The surface this nanobody covers on the Toprim domain-containing protein of Sphingobacterium is an exposed strand edge and a neighboring helix, with hydrophobic side chains between them. All structures and outcomes here are computed predictions, and no binding has been measured experimentally.

Target sequence: MLTDTIGVIEPCMARQHLLFHTTNDLLNFCQLYPHWKDKPGQNVFTALGLSPSSSQLQELIIRFPNARLVGVFDNDIVGNVLDCKIVLWQRSKNIQFRLIQNDVTFRFKGIDFKIPAGEFSLHRFKTLTGIRSTYRTIKPKQYVSFLAMSSHTMGSL

Starting nanobody: QVQLVESGGGLVQAGGSLRLSCAVSGRTSSLKNVGWFRQAPGKEREFVAGIRWNGGVTYVADSAKGRFTISRDNAKNSVYLQMDSLKPEDTALYYCAALSSGRALFQVSHDKIDYWGQGTQVTVSS

Backbone model:
């Protein structure tokens, strides 16, 4: 886990905390949208690593108590499941998600859900479960990842 | 307007199977979720299983887990509840229910459910 706090003088004054899988995802996002770095002291950036955990998220929430969490993960099964896990971890809940025959399955409040992998998203999860959260997401338009979006933009000149 | 008509109920021995059918008619394009509730004598109506009208999303209550399967036949505008390994405690009046909203059937109070069928009786003998 790597946290970029450059320009953050007081952790309690950070207003948004952007979460990424990898440092490369973080760097490519900031290259595409440099304005997130233009407001010193407001934004914190964290690359969670390959195996994000509830304890990592709780440490970040304690360190930056006033920052709204913003998930900047790929628009794929792994990224969408992680969005759901973060919303659950904010509530001190853990749910196991499984991929079985191209369906994402999980259990919530005594109900077993089965959602086709291509239809699985944080929006669908929140709608079906009734869970509400201030957690925000940013997803690449027309691409599976911000790395793919960045590479296409740079290579199409 | 949507109408829901259940069928397929009956008397079955424990360990047996039944398939319930909910025929959906009217303005079906407005529907988002369809599924099944049941009411045993002296108990409140409880959620059993649901399916999104357009798509393959299903959700099943713990009491039915591994025994009941919900499915849809688009050609017949019907939703089915396949009930296997039936137990005496599954004895109830089974109702089809439908919502026009994207919320799952179990997260909505009964008075907020848009449409109800009249029910079909399932009786499981020991």
């Amino acid at each position: 886990m790597l946290t970029d706090t450059i320009g953050v003088i007081e952790p309690c004054m950070a207003r948004q905390h952007l979460l990424f899988h990898t440092t490369n995802d973080l760097l490519n996002f900031c290259q595409l949208y440099p304005h997130w770095k233009d407001k010193p002291g407001q934004n914190v950036f964290t690359a969670l690593g390959l195996s994000p955990s509830s304890s990592q998220l709780q440490e970040l929430i304690i360190r930056f108590p006033n920052a709204r969490l913003v998930g900047v993960f790929d628009n794929d099964i792994v990224g969408n499941v992680l969005d759901c896990k973060i919303v659950l971890w904010q509530r001190s809940k853990n749910i196991q998600f499984r991929l079985i025959q191209n369906d994402v399955t999980f259990r919530f409040k005594g109900i077993d859900f089965k959602i086709p992998a291509g239809e699985f998203s944080l929006h669908r999860f929140k709608t079906l479960t009734g869970i509400r959260s201030t957690y925000r997401t940013i997803k690449p338009k027309q691409y599976v990842s911000f790395l793919a979006m960045s590479s296409h933009t740079m290579g199409s000149l | 307007q949507v109408q829901l008509v259940e069928s397929g109920g009956g008397l079955v021995q424990a360990g047996g199977s039944l398939r319930l059918s909910c025929a959906v008619s009217g303005r079906t394009s407005s529907l988002k979720n369809v599924g099944w509730f049941r009411q045993a004598p002296g108990k409140e109506r409880e959620f059993v299983a649901g399916i999104r009208w357009n798509g393959g999303v299903t959700y099943v209550a713990d009491s039915a887990k591994g025994r009941f399967t919900i499915s849809r036949d688009n050609a017949k505008n019907s939703v089915y509840l396949q009930m296997d390994s039936l137990k005496p405690e599954d004895t109830a009046l089974y109702y089809c229910a439908a919502l026009s909203s994207g919320r799952a059937l179990f997260q909505v109070s009964h008075d907020k459910i848009d449409y109800w069928g009249q029910g079909t009786q399932v009786t499981v003998s020991s």

Numbering runs sequentially along each chain, not by an antibody scheme. The binder's CDR2 and adjoining framework lie along target residues Gly110 to Ile115, while CDR3 reaches the helix end at Thr127 to Thr129. Each round mutates the incumbent, the best binder design so far.

## Round 1: Two aromatic rings

Binder Tyr59 and Phe106 both rest against target Ile111 and Phe113. What happens with Tyr59Gly + Phe106Tyr?

The variant ranks far lower than the start and has no reliable predicted pose. Removing a whole ring is the likelier cause, though the pair cannot establish that.

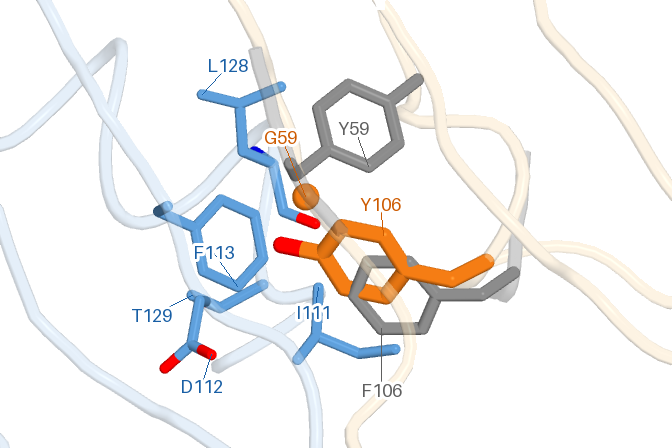
Tyr59Gly + Phe106Tyr overlaid on the incumbent's pose, with old side chains gray, new ones orange, and target residues, including Ile111 and Phe113, blue. Throughout, dashed lines are the polar contacts of just the one model drawn; only those that persist from model to model count as bonds in the text.

## Round 2: The helix end

In CDR3, Ala104 touches target Leu128, and Gln107 hydrogen-bonds to the backbone of target Thr127 and Thr129. How does Ala104Tyr + Gln107Asn fare?

It is far inferior by the score, with its placement uncertain. Tyrosine may crowd the helix, or the shorter asparagine may fail to reach it.

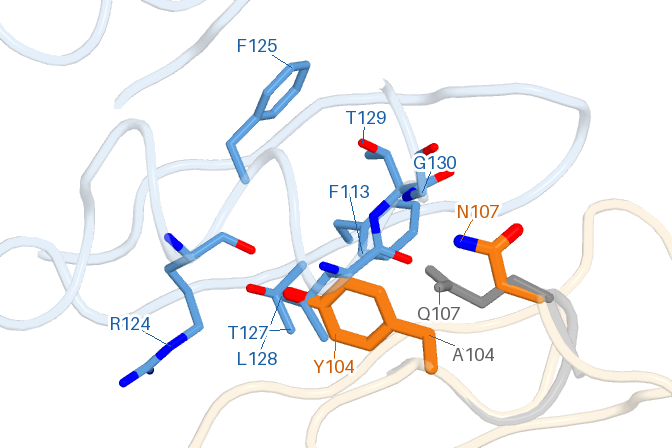
Ala104Tyr + Gln107Asn overlaid near target Thr127, Leu128 and Thr129.

## Round 3: Lysine in CDR2

Binder Val57 sits against target Ile115. What does Val57Lys do?

It ranks far lower, and no dependable pose emerges. A long, charged side chain probably suits this hydrophobic spot poorly.

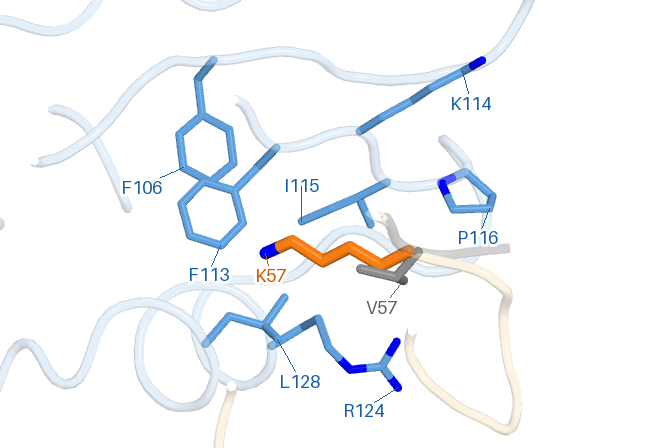
Val57Lys overlaid near target Ile115, Arg124 and Leu128.

## Round 4: A hydroxyl

Return to binder Phe106, lying against target Ile111 and Phe113. What about Phe106Tyr alone?

This ranks far higher and becomes the incumbent. The ring keeps both contacts and gains a hydrogen bond to the backbone of target Leu128. That leucine also picks up contacts with binder Tyr59 and Gln107, while Ala104 loosens from it. Helix ends often expose unpaired carbonyls, so the hydroxyl plausibly anchors CDR3 there. The first round's loss now points to Tyr59Gly.

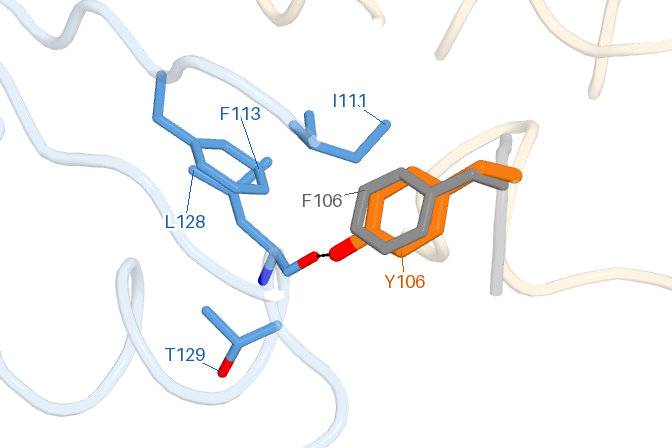
Phe106Tyr beside target Ile111, Phe113 and Leu128.

## Round 5: Redistributing bulk

Binder Val57 now contacts target Ile115 and Leu128, while Ala104 only grazes target Thr127 and Leu128. Where does Val57Ala + Ala104Trp land?

It ranks far lower than the new incumbent and cannot be placed reliably. Alanine may leave a gap, or tryptophan may find no room.

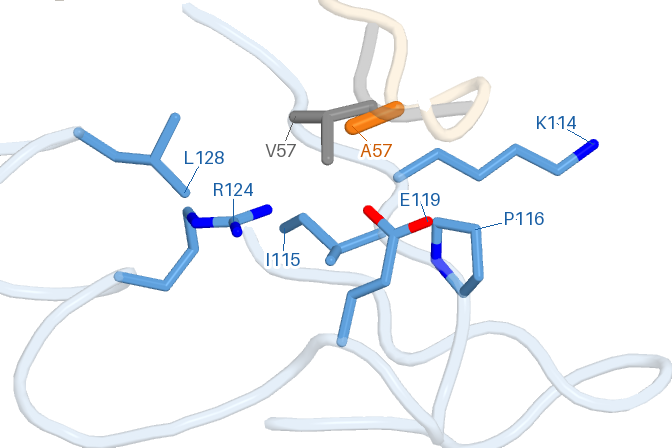
Val57Ala beside target Ile115 and Leu128.

## Round 6: Moving a charge

Binder Arg52 leans on the like-charged target Arg124, Tyr59 covers target Ile111, Phe113 and Leu128, and Gly102 brushes target Thr127. What follows from Arg52Leu + Tyr59Arg + Gly102Gln?

The result is far inferior by the score, with no settled pose. Putting a charge on the hydrophobic patch is one plausible cause among the three changes.

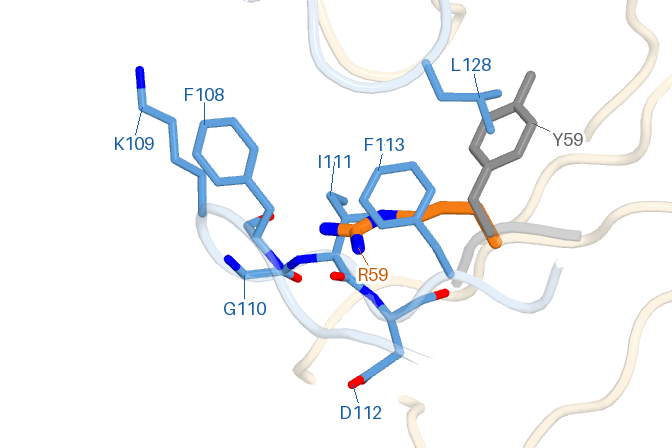
Tyr59Arg overlaid near target Ile111, Phe113 and Leu128.

## Round 7: Three polar side chains

Binder Gly56 skims target Lys114, Pro116 and Glu119, Tyr59 covers the hydrophobic patch, and Ala104 grazes the helix. How does Gly56Thr + Tyr59Arg + Ala104Ser compare?

It ranks far lower, its docking uncertain. Tyr59Arg is shared with the previous round, which strengthens the suspicion without isolating it.

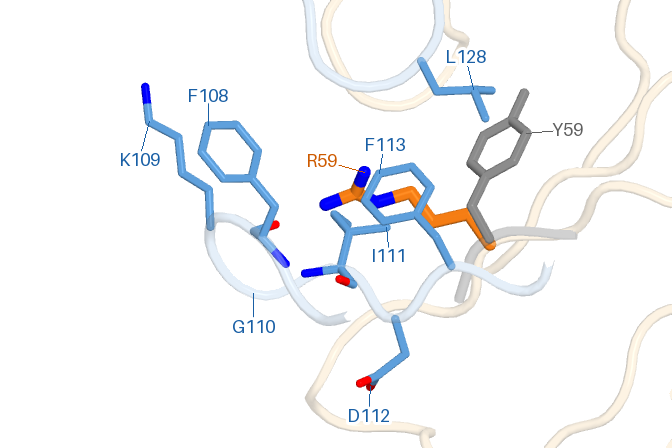
Tyr59Arg overlaid beside target Ile111, Asp112 and Phe113.

## Round 8: One more carbon

Binder Val57 meets target Ile115 and Leu128. What difference does Val57Leu make?

A large one: the design ranks far lower. Leucine keeps both contacts and reaches target Arg124, while binder Asp62 stops packing against target Arg107. These contacts do not readily explain so large a drop.

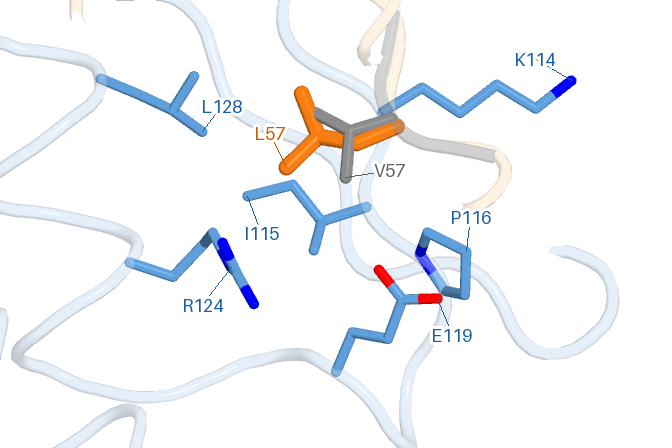
Val57Leu among target Ile115, Arg124 and Leu128.

## Round 9: The strand edge

Binder Thr58 shares a backbone hydrogen bond with target Lys114. What would you expect of Thr58Pro?

By the score it is far inferior, and the pose becomes unreliable. Proline lacks an amide hydrogen and restricts the backbone, so it probably disrupts the strand pairing.

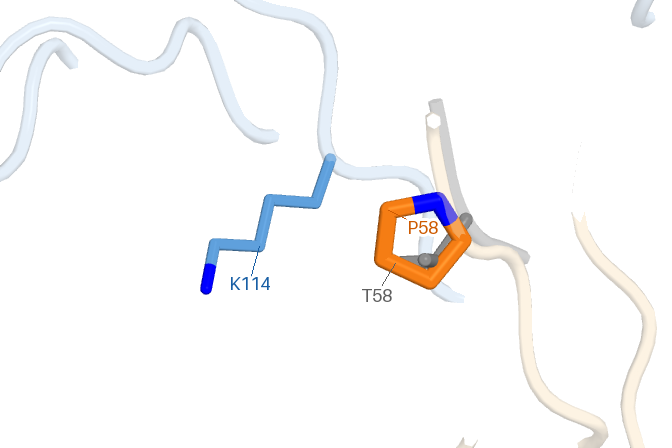
Thr58Pro overlaid opposite target Lys114.

## Round 10: Across strand and helix

Binder Arg52 touches target Arg124, Thr58 pairs with target Lys114, and Tyr106 links the hydrophobic patch to the helix end. What comes of Arg52Leu + Thr58Glu + Tyr106His?

The trio ranks far lower, without a trustworthy pose. Histidine may fall short of tyrosine's hydrogen bond, but any of the three could contribute.

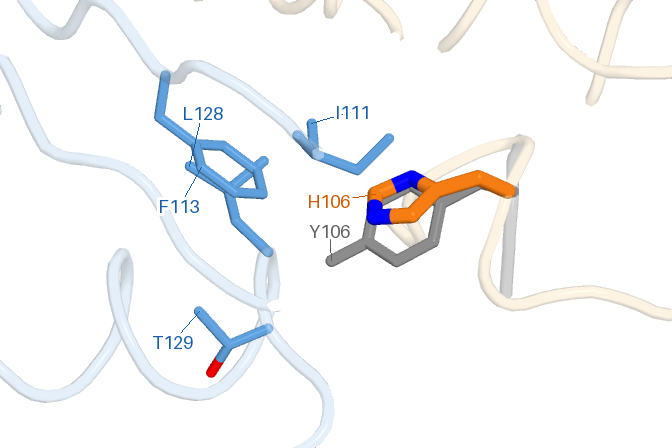
Tyr106His overlaid near target Ile111, Phe113 and Leu128.

## Round 11: Histidine and glutamine

Binder Tyr59 lies on target Ile111, Phe113 and Leu128, and Gly102 scarcely reaches target Thr127. How about Tyr59His + Gly102Gln?

Far inferior by the score, this variant has no clear placement. The smaller, more polar ring may cover the patch poorly, or the loop may need glycine's flexibility.

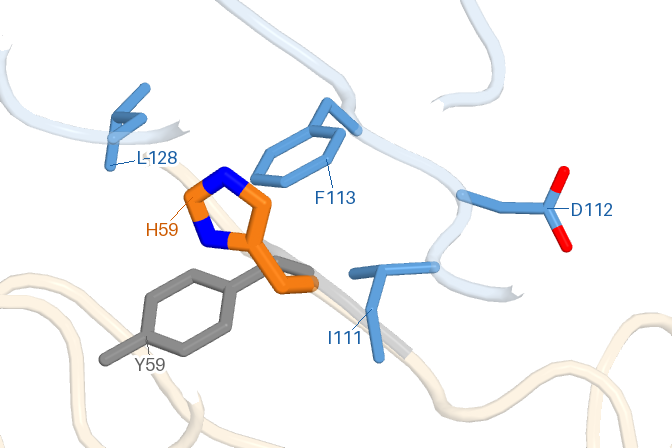
Tyr59His overlaid near target Ile111, Phe113 and Leu128.

## Round 12: Aliphatic residues in CDR3

Binder Ala104 grazes the helix, while Tyr106 contacts target Ile111 and Phe113 and bonds to Leu128. What does Ala104Val + Tyr106Leu bring?

It ranks far lower and yields no convincing complex. Leucine offers neither ring nor hydroxyl, a likely cost, though valine may also crowd the loop.

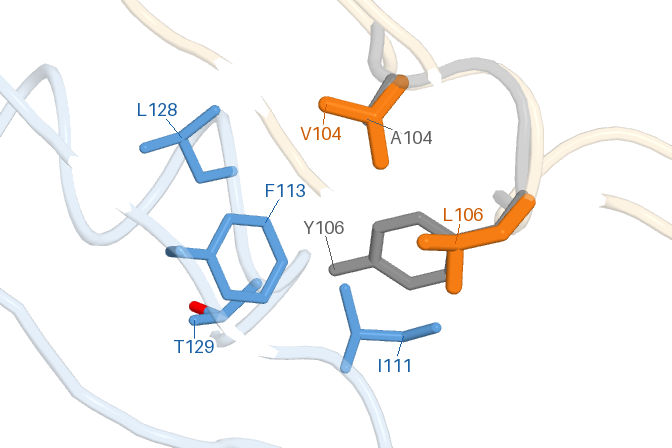
Ala104Val + Tyr106Leu near target Ile111, Phe113 and Leu128.

## Round 13: Leucine on the patch

Consider binder Tyr59 again, on target Ile111, Phe113 and Leu128. How does Tyr59Leu do alone?

It is far inferior by the score, with the pose in doubt. This single change suggests that hydrophobicity is not enough, and that tyrosine's flat shape or hydroxyl matters.

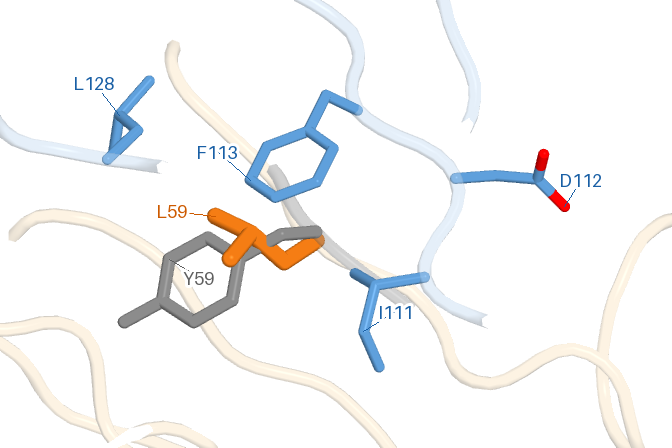
Tyr59Leu beside target Ile111, Phe113 and Leu128.

## Round 14: Around the rim

Binder Gly56 skims target Pro116, Gly102 brushes target Thr127, and Gln107 bonds to the backbone of target Thr127 and Leu128. Where does Gly56Ser + Gly102Glu + Gln107Arg land?

It ranks higher, and all three mutations carry forward. Ser56 settles against target Pro116, and Glu102 lightly touches target Arg124 and Thr127. Binder Arg107 bonds to the backbone of target Thr129 and lies against Thr129 and Gly130, while binder Tyr59 loses its Ile111 contact. Added packing at the rim may explain the gain, but no single mutation can claim it.

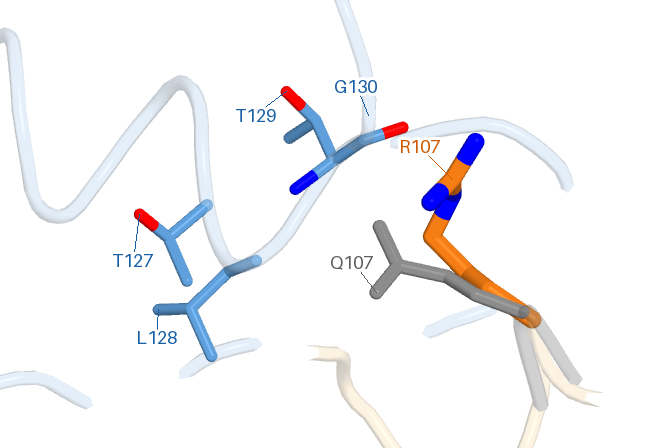
Gln107Arg beside target Thr127 through Gly130.

## Round 15: A charge and two tyrosines

Binder Arg52 adjoins target Arg124, while Tyr59 and Tyr106 both engage target Phe113 and Leu128. What happens with Arg52Glu + Tyr59His + Tyr106Leu?

The design ranks far lower, with no secure pose. Glutamate could in principle attract Arg124, but losing both tyrosines probably outweighs any such benefit.

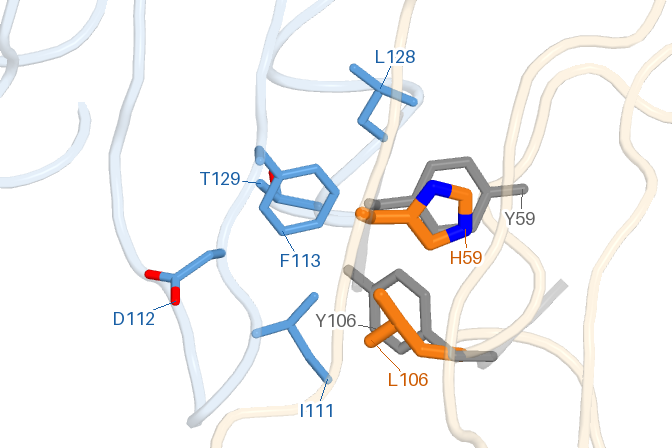
Tyr59His + Tyr106Leu near target Ile111, Phe113 and Leu128.

## Round 16: Two asparagines

Neither Asn33 in CDR1 nor Asn54 in CDR2 steadily touches the target. What is the effect of Asn33Asp + Asn54Arg?

Superior by the score, it becomes the incumbent. Neither new residue makes steady contact either. Elsewhere, binder Ser56 gains a backbone hydrogen bond to target Glu119, Tyr59 trades target Leu128 for Ile111, and Arg52 stops pressing on target Arg124. The effect may be indirect, perhaps through loop shape.

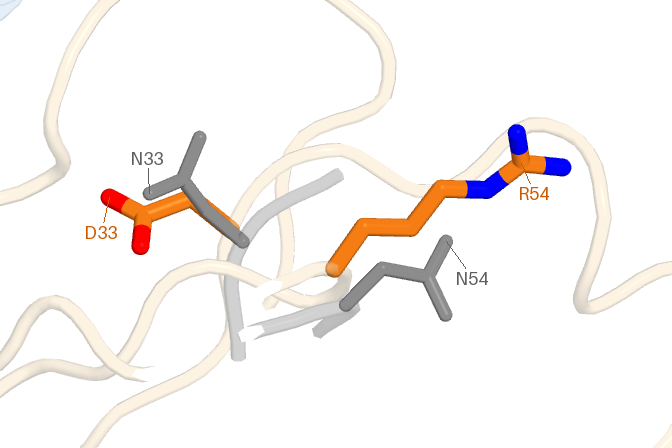
Asn33Asp + Asn54Arg, with no target residue close enough to draw.

## Round 17: A ring and a reversion

Binder Val57 contacts target Ile115 and Leu128, and binder Arg107 bonds to target Thr129. How does Val57Phe + Arg107Gln compare?

It ranks far lower. Phenylalanine adds contacts with target Glu119 and Arg124, glutamine bonds to the backbone of target Leu128, and binder Arg52 is no longer near Arg124. Extra bulk at 57 may be unwelcome, as with leucine, though losing the arginine could also matter.

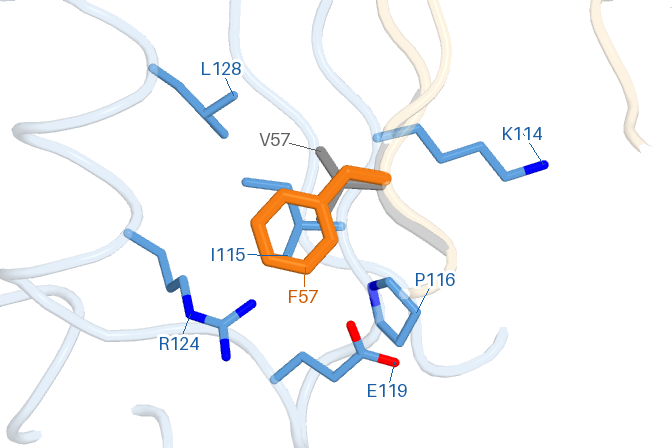
Val57Phe among target Ile115, Glu119, Arg124 and Leu128.

## Round 18: The periphery

Binder Leu31 has no steady target contact, and Gly55 just brushes target Glu119. What does Leu31Ile + Gly55Ser change?

It ranks about level, so the incumbent stays. Both positions remain peripheral, which may explain the tolerance. Binder Arg52 gains contact with target Leu128, while Ser56 loses its bond to target Glu119.

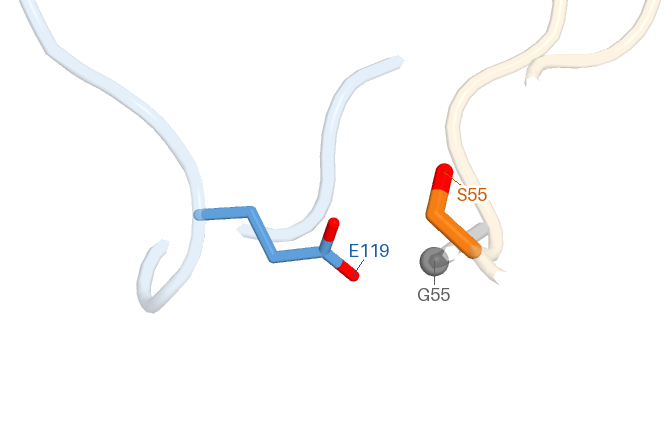
Gly55Ser near target Glu119.

## What this target wants

The best design comes from round 16 and carries Asn33Asp + Asn54Arg + Gly56Ser + Gly102Glu + Phe106Tyr + Gln107Arg. It ranks far higher than the start, with a confidently predicted interface.

Final sequence: QVQLVESGGGLVQAGGSLRLSCAVSGRTSSLKDVGWFRQAPGKEREFVAGIRWRGSVTYVADSAKGRFTISRDNAKNSVYLQMDSLKPEDTALYYCAALSSERALYRVSHDKIDYWGQGTQVTVSS

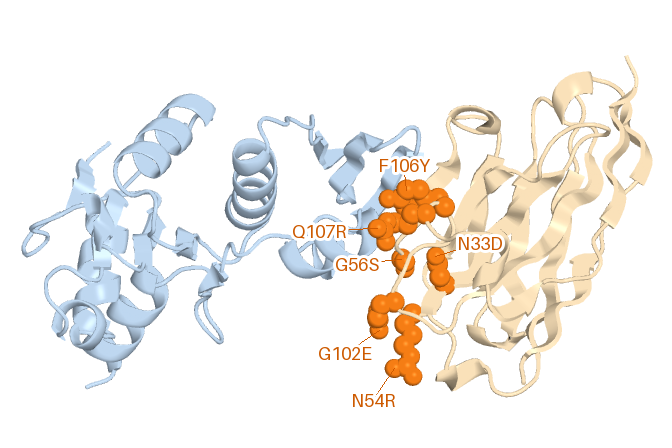
The final complex, with the target pale blue, the binder pale orange, and side chains that differ from the start as orange spheres.

The predictions favor a binder that pairs with the strand edge, through backbone bonds from Thr58, Val60 and Asp62 to target Lys114, Asp112 and Gly110. Salt bridges flank this pairing, from binder Asp62 to target Arg107 and from binder Lys65 to target Asp112.

Over target Ile111 and Phe113, they favor tyrosines at binder positions 59 and 106, with Phe47 also against Ile111. Tyr106, which reaches the helix backbone as well, gives the only gain traced to a single mutation. Position 57 does best with compact valine. Ser56, Glu102 and Arg107 at the binder's rim are favored as a group, as is Asp33 with Arg54.

The predictions argue against proline at 58, leucine or lysine at 57, and replacing either tyrosine. Larger residues at 104 appear only in losing combinations, so they warrant caution without being ruled out.